A phenylalanine on a short helix sits at the heart of this binding site, with small hydrophobic residues beside it and a polar loop and acidic strands nearby. The target is a polymerase beta nucleotidyltransferase domain-containing protein from Candidatus Taylorbacteria, possibly just one domain of it, and the binder is a 78-residue minibinder. All structures and binding effects here are inferred by computation, not observed.

Target sequence: MEIEEVKKEVVKILKDELPRGYAAFFFGSRVTGTASERADLDVGIEQDNGKVIPFEIMSKIKGGIESLPTLFTIDVVDFSTLSDDFKKVAKQTIETIICV

Starting binder: SMSRRELIMMRRLLIRTAEEIIESGGDPPAVRILVNMLTASGVKKKDLEDKRKELKEAVDDPEKAKEVAREILEILKQ

Modelled complex:
């Protein structure tokens, strides 16, 4: 699969599984790269209330993503578990998928 | 401060961003992103701070930006 096809499938999974009050985004530098090589695709998720995302929701999203026929490594990260220092750096490279 | 895991993730993000500068041919938006990330990271290592300043000065000089990005990669991969 090309990177843009992978991103579209990830977006579909996130929109299908995330309730209202959740934001989701890609982060990192390779949001526009080609899919000719193995590359990481980082997905961030957070609730507007700042609480840790329920395991059931995270498990369903990760399961759907793992089922995608791709060689890309796709990491799904709950931003409520990250330090403010890290978030400050990561936010420089956000591509929004779902706004709260 | 950042955990050990977060430091590893941050280093990976910085490396990928520097690689994007090279792959894009020194595209100014890609260059600005790495400058902003290095600034936000609060890096105190002298050689990286010097390279951040060089990179900022090279935003509109694609060949220089690629050169500085390669030097940043070398530092990050030590």
């Amino acid at each position: 699969m090309e990177i843009e096809e992978v991103k579209k499938e990830v977006v579909k999974i996130l929109k299908d599984e995330l309730p209202r009050g959740y934001a989701a985004f890609f982060f990192g530098s390779r949001v526009t790269g080609t899919a000719s090589e193995r590359a990481d695709l980082d997905v961030g998720i957070e609730q507007d209330n700042g609480k840790v995302i329920p395991f059931e929701i995270m498990s369903k999203i990760k399961g759907g993503i793992e089922s995608l026929p791709t060689l890309f490594t796709i990491d799904v990260v709950d931003f409520s578990t990250l330090s403010d220092d890290f978030k400050k750096v990561a936010k420089q490279t956000i591509e929004t998928i779902i706004c709260v | 401060s950042m955990s050990r895991r977060e430091l590893i993730m941050m280093r990976r993000l910085l490396i990928r961003t520097a690689e994007e500068i090279i792959e894009s041919g020194g595209d100014p938006p890609a260059v600005r992103i790495l400058v902003n990330m290095l600034t936000a990271s609060g890096v105190k290592k002298k050689d990286l701070e010097d390279k951040r300043k060089e990179l900022k000065e090279a935003v509109d000089d694609p060949e220089k930006a690629k050169e500085v990005a390669r030097e940043i990669l070398e530092i990050l991969k030590q």

That phenylalanine is the target's F86, and the binder's M2, E6, M9, M10 and L13 gather around it. Farther along the binder's first helix, E19, E20 and E23 meet the target's R30 and T32. Its second helix lays N36, M37 and A40 across the target's K88, V89, Q92 and T93. Every substitution is in the binder, and each variant is built on and compared with the reference, the best design so far.

## Along the first helix

What do M10W, T17N and E20D do together? Predicted affinity is far lower, and no reliable binding mode emerges. In the reference, M10 rests on the target's F86 and V89, E20 hydrogen-bonds to its T32, and T17 has no steady partner. Tryptophan may be too bulky and aspartate too short, but their effects cannot be separated.

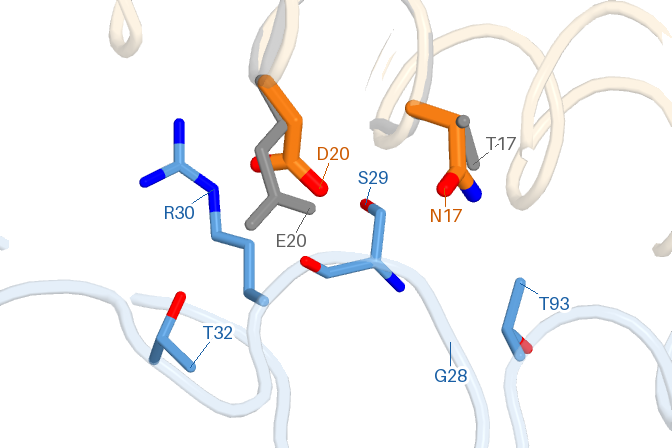
E20D and T17N near the target's R30 and T32, overlaid on the reference pose, with old side chains gray, new ones orange and target residues blue. Dashes in these pictures mark polar contacts in a single prediction; the description keeps to bonds found in a majority of the models.

## Trading polar and nonpolar

How does the binder fare with M2E and E20L? The pair is predicted to be deleterious. M2 lay against the target's D85 and F86, whereas glutamate only grazes its T81, perhaps repelled by D85. Leucine at 20 touches the target's T32, T34 and A35 but cannot keep the hydrogen bond. Despite some new packing elsewhere, the binder also loses S1's hydrogen bond to target D85 and E19's salt bridge to target R30.

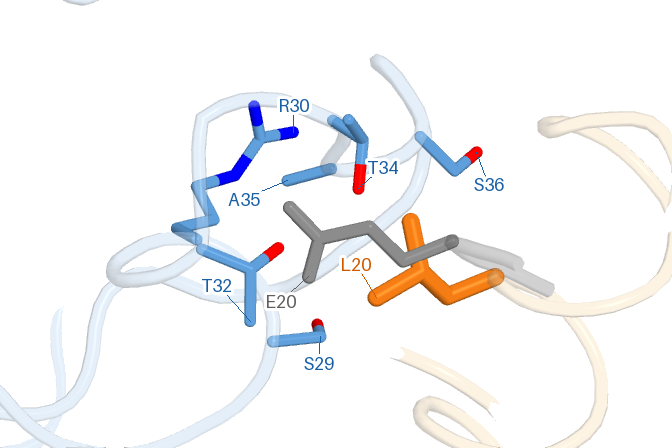
E20L beside the target's T32, T34 and A35.

## Smaller residues at 13 and 36

What follows from L13V with N36S? The calculation disfavors them. L13 spans the target's F27, G28, F86 and A90, while the shorter valine reaches only G28. Serine at 36 still meets the target's Q92, so lost aromatic packing is the likelier cause, although the binder's E19 and E23 also let go of target R30.

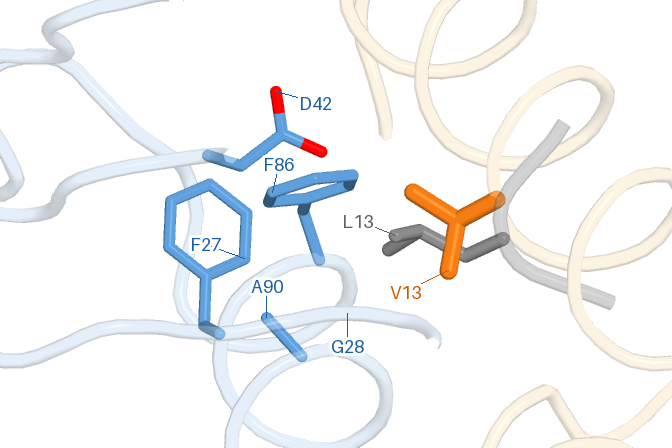
L13V among the target's F27, G28, F86 and A90.

## Valine for methionine

Can valines stand in for methionines, as M9V and M37V? They are predicted to destabilize the complex severely, leaving its geometry uncertain. M9 leaned on the target's F86, and M37 stretched over its V89, Q92 and T93. Valine probably lacks the reach for one or both jobs, and its branching is also less suited to a helix.

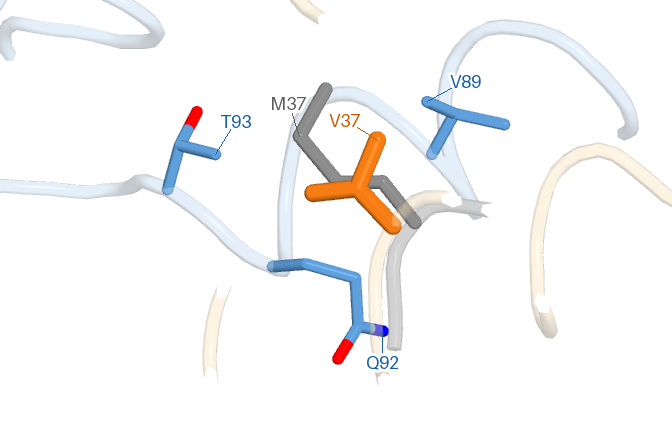
M37V with the target's V89, Q92 and T93.

## Charges at 6 and 12

What happens with E6K and R12A? Predicted affinity falls sharply, and the binder cannot be placed with confidence. E6 nestled against the target's L82, S83 and F86, hydrogen-bonding to the side chain and backbone of S83. R12 formed salt bridges with the target's D40 and D42. Lysine cannot accept hydrogen bonds as a carboxylate does, and alanine has no charge, so either could be responsible.

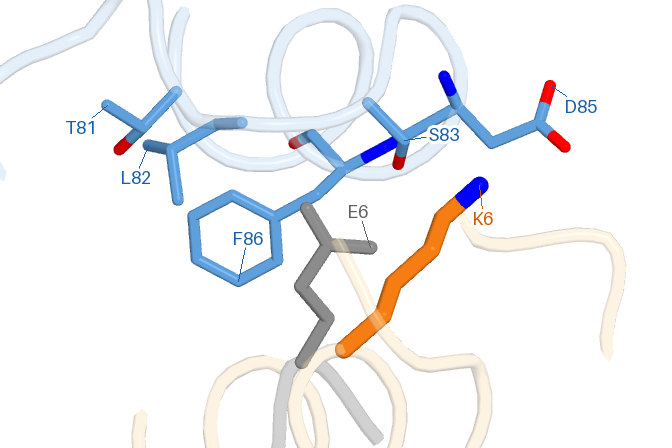
E6K near the target's L82, S83 and F86, overlaid on the reference pose.

## Aspartate at 16, isoleucine at 40

Do R16D and A40I shift the balance? They are predicted to be neutral, and the reference stays. R16 sat near the like-charged R30 of the target; aspartate removes that pairing and touches its S29. Isoleucine keeps alanine's contacts with the target's K88 and V89 and adds Q92. Any benefit may be offset by the binder's E19 and E23 losing their salt bridges to R30.

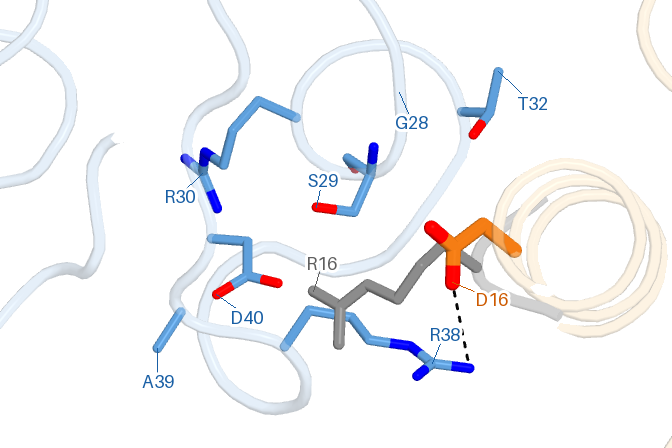
R16D near the target's S29 and R30.

## Valine at 13, glutamine at 20

How does L13V behave alongside E20Q? Predicted affinity is lower. Valine again retains only the target's G28, while glutamine rests on its R30 instead of hydrogen-bonding to T32. The same packing loss has now appeared with different partner substitutions, which suggests that leucine's length matters.

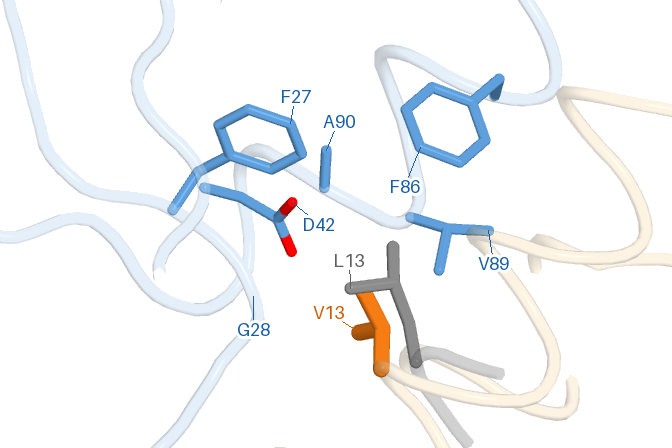
L13V facing the target's F27, G28 and F86.

## Aspartates at 9 and 23

What is the effect of M9D with E23D? The combination is predicted to be strongly deleterious, with no dependable model of the complex. M9D puts a charge where methionine covered the target's F86, and shielding a carboxylate from water is costly. E23D shortens a salt-bridge partner of the target's R30 but keeps its charge, making M9D the more plausible culprit.

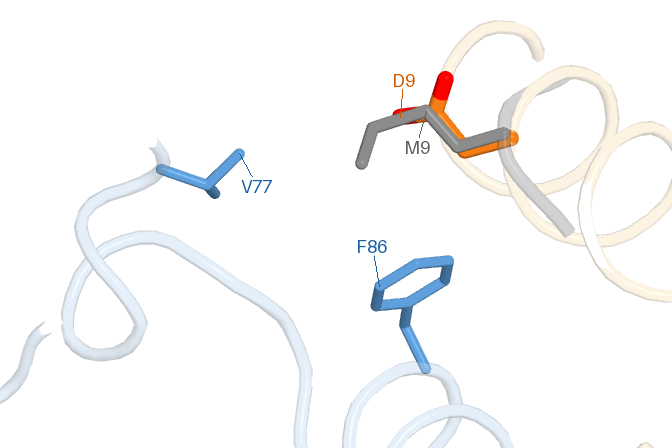
M9D beside the target's V77 and F86, overlaid on the reference pose.

## Positions 1, 13 and 23

Where do S1D, L13I and E23V leave the binder? Predicted affinity is about unchanged, and they are not kept. Isoleucine holds the target's F27, G28 and F86, though not A90, preserving the aromatic contacts that valine lost. Aspartate at 1 replaces a backbone hydrogen bond to the target's D85 with a like-charge encounter. Valine at 23 trades the salt bridge with target R30 for contact with T32. These peripheral changes appear tolerable together.

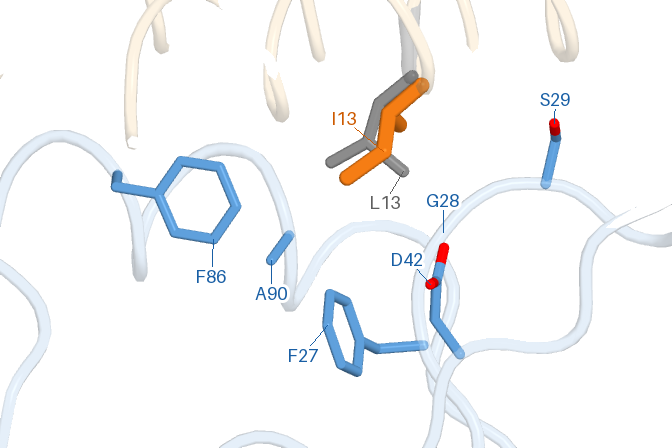
L13I among the target's F27, G28, F86 and A90.

## Along the second helix

Do I33M and N36S make a difference? The calculation is indifferent, so the reference is retained. I33 only brushed the target's Q92 and T93, while methionine settles on T93. Serine keeps the contact with Q92, and the binder's E19 parts from target R30. The tolerance of N36S here supports L13V as the problem in their earlier pairing.

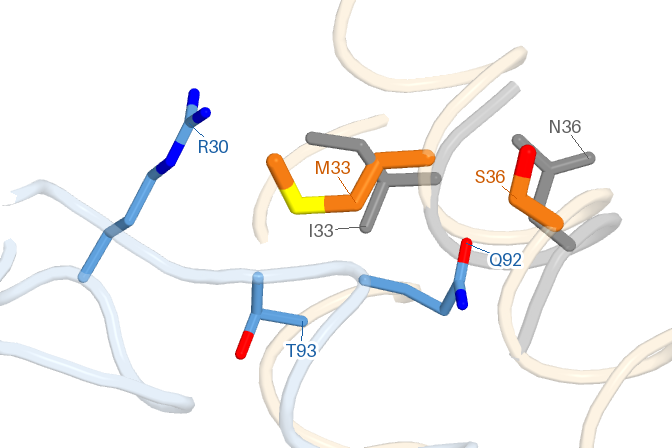
I33M and N36S near the target's Q92 and T93.

## Larger residues at the edges

What comes of S1Y, E20W and S41K? They are predicted to destabilize the complex. Tyrosine loses the backbone hydrogen bond to the target's D85, and tryptophan gives up the bond to T32 without finding a steady partner. Lysine at 41 skims the target's D85, much as serine skimmed V89. The added bulk buys little, and the binder's salt bridges to target R30 and its M37 contact with target T93 disappear.

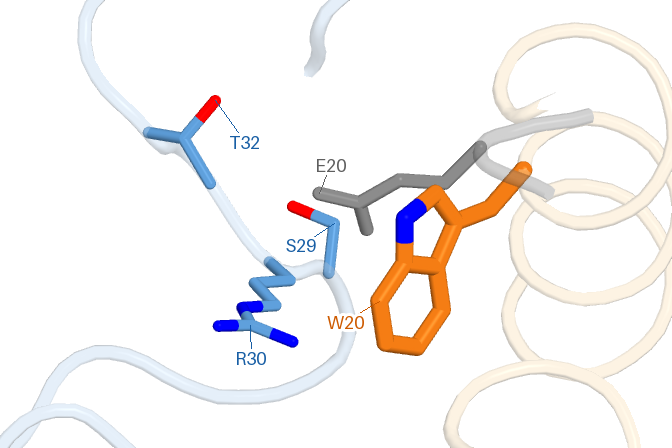
E20W near the target's S29, R30 and T32.

## Rings at 12 and 37

How are R12H and M37F received? This variant is disfavored by the calculation. Histidine, shorter and mostly uncharged, loses the salt bridges to the target's D40 and D42. Phenylalanine keeps the target's V89 but not Q92 or T93, perhaps because a rigid ring cannot follow the surface as methionine does. The salt bridges to target R30 go too, and slight packing gains elsewhere do not appear to compensate.

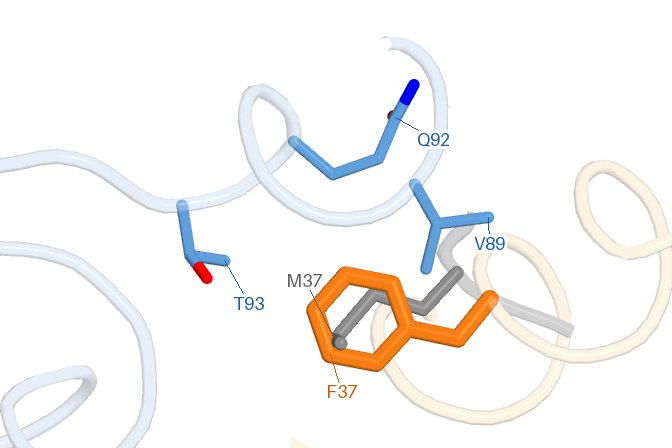
M37F with the target's V89, Q92 and T93.

## Aromatics at 6 and 37

What about E6Y with M37W? Predicted affinity is much lower, and no convincing arrangement of the chains is found. Tyrosine removes the carboxylate that bonded to the target's S83, while tryptophan puts a broad ring system where methionine met V89, Q92 and T93. Both positions have appeared in earlier disfavored variants, but neither has been changed alone.

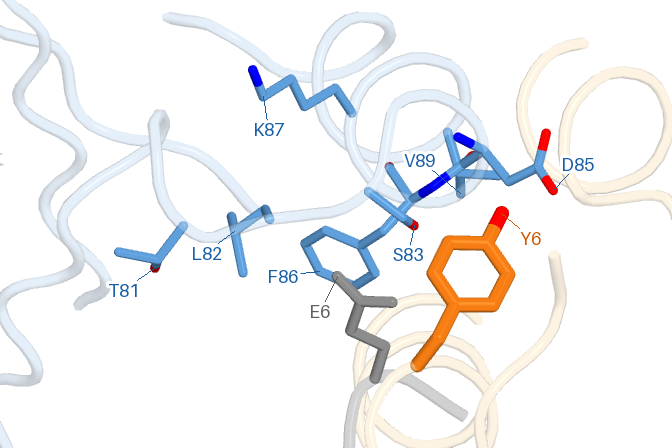
E6Y near the target's L82, S83 and F86, overlaid on the reference pose.

## Positions 6, 13 and 16

How do E6L, L13S and R16W play out? The set is predicted to be highly deleterious, and the binder's position is unresolved. Leucine's side chain cannot hydrogen-bond to the target's S83, serine offers little to its F27 and F86, and tryptophan adds bulk near its R30. Several features probably suffer at once.

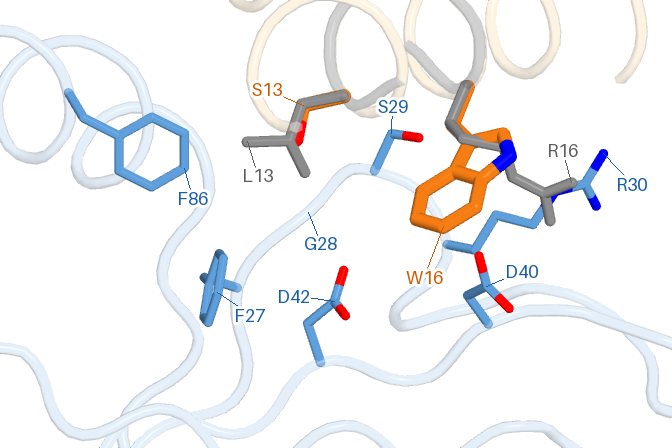
R16W and L13S near the target's F27, R30 and F86, overlaid on the reference pose.

## Positions 13, 20 and 41

What results from L13W, E20Q and S41G? The calculation disfavors the trio. Tryptophan touches the target's G28 and A90 but misses F27 and F86, and the neighboring binder residue R12 loses its salt bridges, hinting that the ring displaces the helix. Glutamine exchanges the hydrogen bond to target T32 for contact with T34. Glycine, like serine, stays at the fringe of target V89, but may weaken the binder's helix.

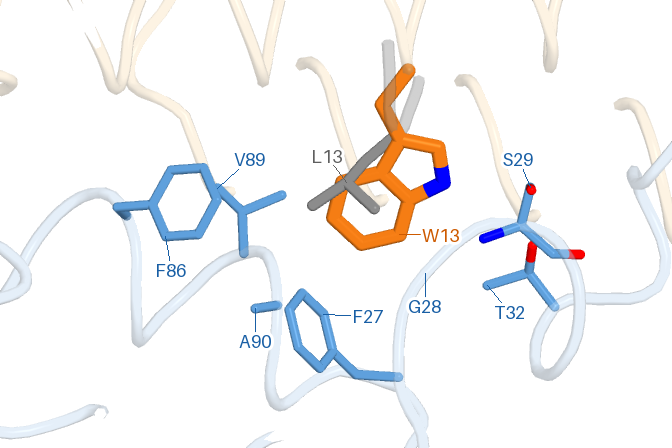
L13W among the target's F27, G28, F86 and A90.

## Positions 23, 27 and 41

What do E23D, D27N and S41A bring? They are predicted to be beneficial, and this variant becomes the reference. Aspartate at 23 keeps the salt bridge to the target's R30 and also packs against it. The binder's D27 had no steady partner, but asparagine rests on the target's T32, and the binder's I33 now reaches target V31. Alanine at 41 remains marginal to target V89, though it may steady the helix. A closer fit to the target's loop could explain the gain, even though the binder's E19 loses its salt bridge; no single substitution can be credited.

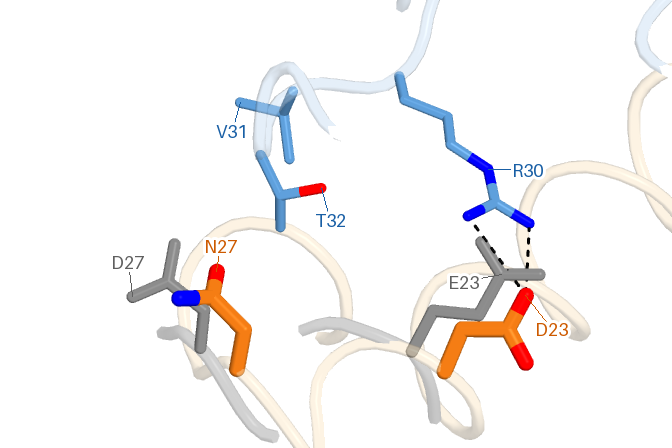
E23D and D27N beside the target's R30, V31 and T32.

## Alanine at 10, phenylalanine at 14

With those substitutions in place, what do M10A and L14F do? They are predicted to stabilize the complex and are carried forward. Alanine keeps contact with the target's F86 but gives up V89. Phenylalanine, one helical turn away, just reaches V89, where leucine had no steady contact. The binder's I33 takes over from M37 on target T93, and its M9 loses touch with target F27. The ring may use room freed by the methionine, but the contacts do not clearly explain the gain.

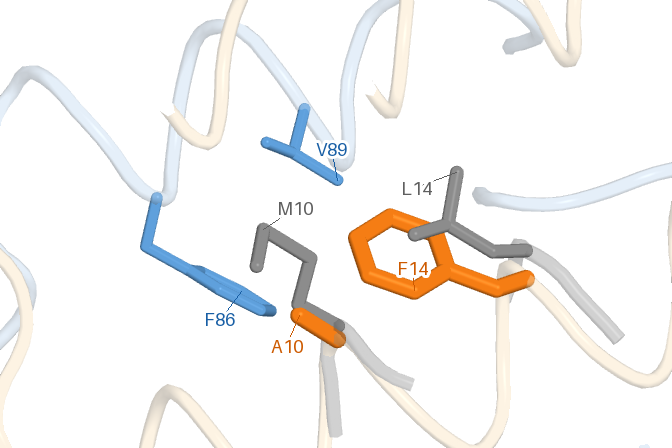
M10A and L14F beside the target's F86 and V89.

## What the target wants

The best design carries M10A, L14F, E23D, D27N and S41A. Its modelled interface is confident, and its predicted affinity is far higher than that of the start.

Final binder: SMSRRELIMARRLFIRTAEEIIDSGGNPPAVRILVNMLTAAGVKKKDLEDKRKELKEAVDDPEKAKEVAREILEILKQ

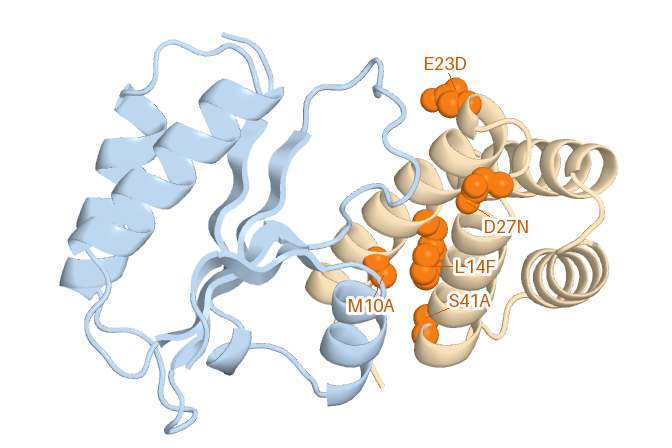
The final complex, with the target pale blue, the binder pale orange and side chains that differ from the start as orange spheres.

Because substitutions always came in groups, preferences at individual positions are inferences. The predictions favor a hydrophobic center on the target's F86, covered by the binder's M2, M9 and a small residue at 10, paired with phenylalanine at 14. Position 13 suits leucine, or perhaps isoleucine, which can reach the target's F27 and F86 together. A flexible methionine at 37 fits the target's V89 and Q92, while positions 33, 36 and 40 seem more forgiving.

Around that center, the predictions favor matched polar groups. The binder's E6 hydrogen-bonds to target S83. Its R12 pairs with the target's D42 and D75 in the final model, and R16 also reaches D42. At the target's loop, the binder's E20 bonds to T32 and the backbone of V31, D23 pairs with R30, and N27 rests on T32. The binder's E19 salt bridge appears dispensable.

The calculations argue against replacing E6, R12 or E20, against a short or charged residue at 9, against valine, serine or tryptophan at 13, and against valine or aromatic rings at 37. Across this site, they favor side chains of matching length and chemistry over sheer bulk.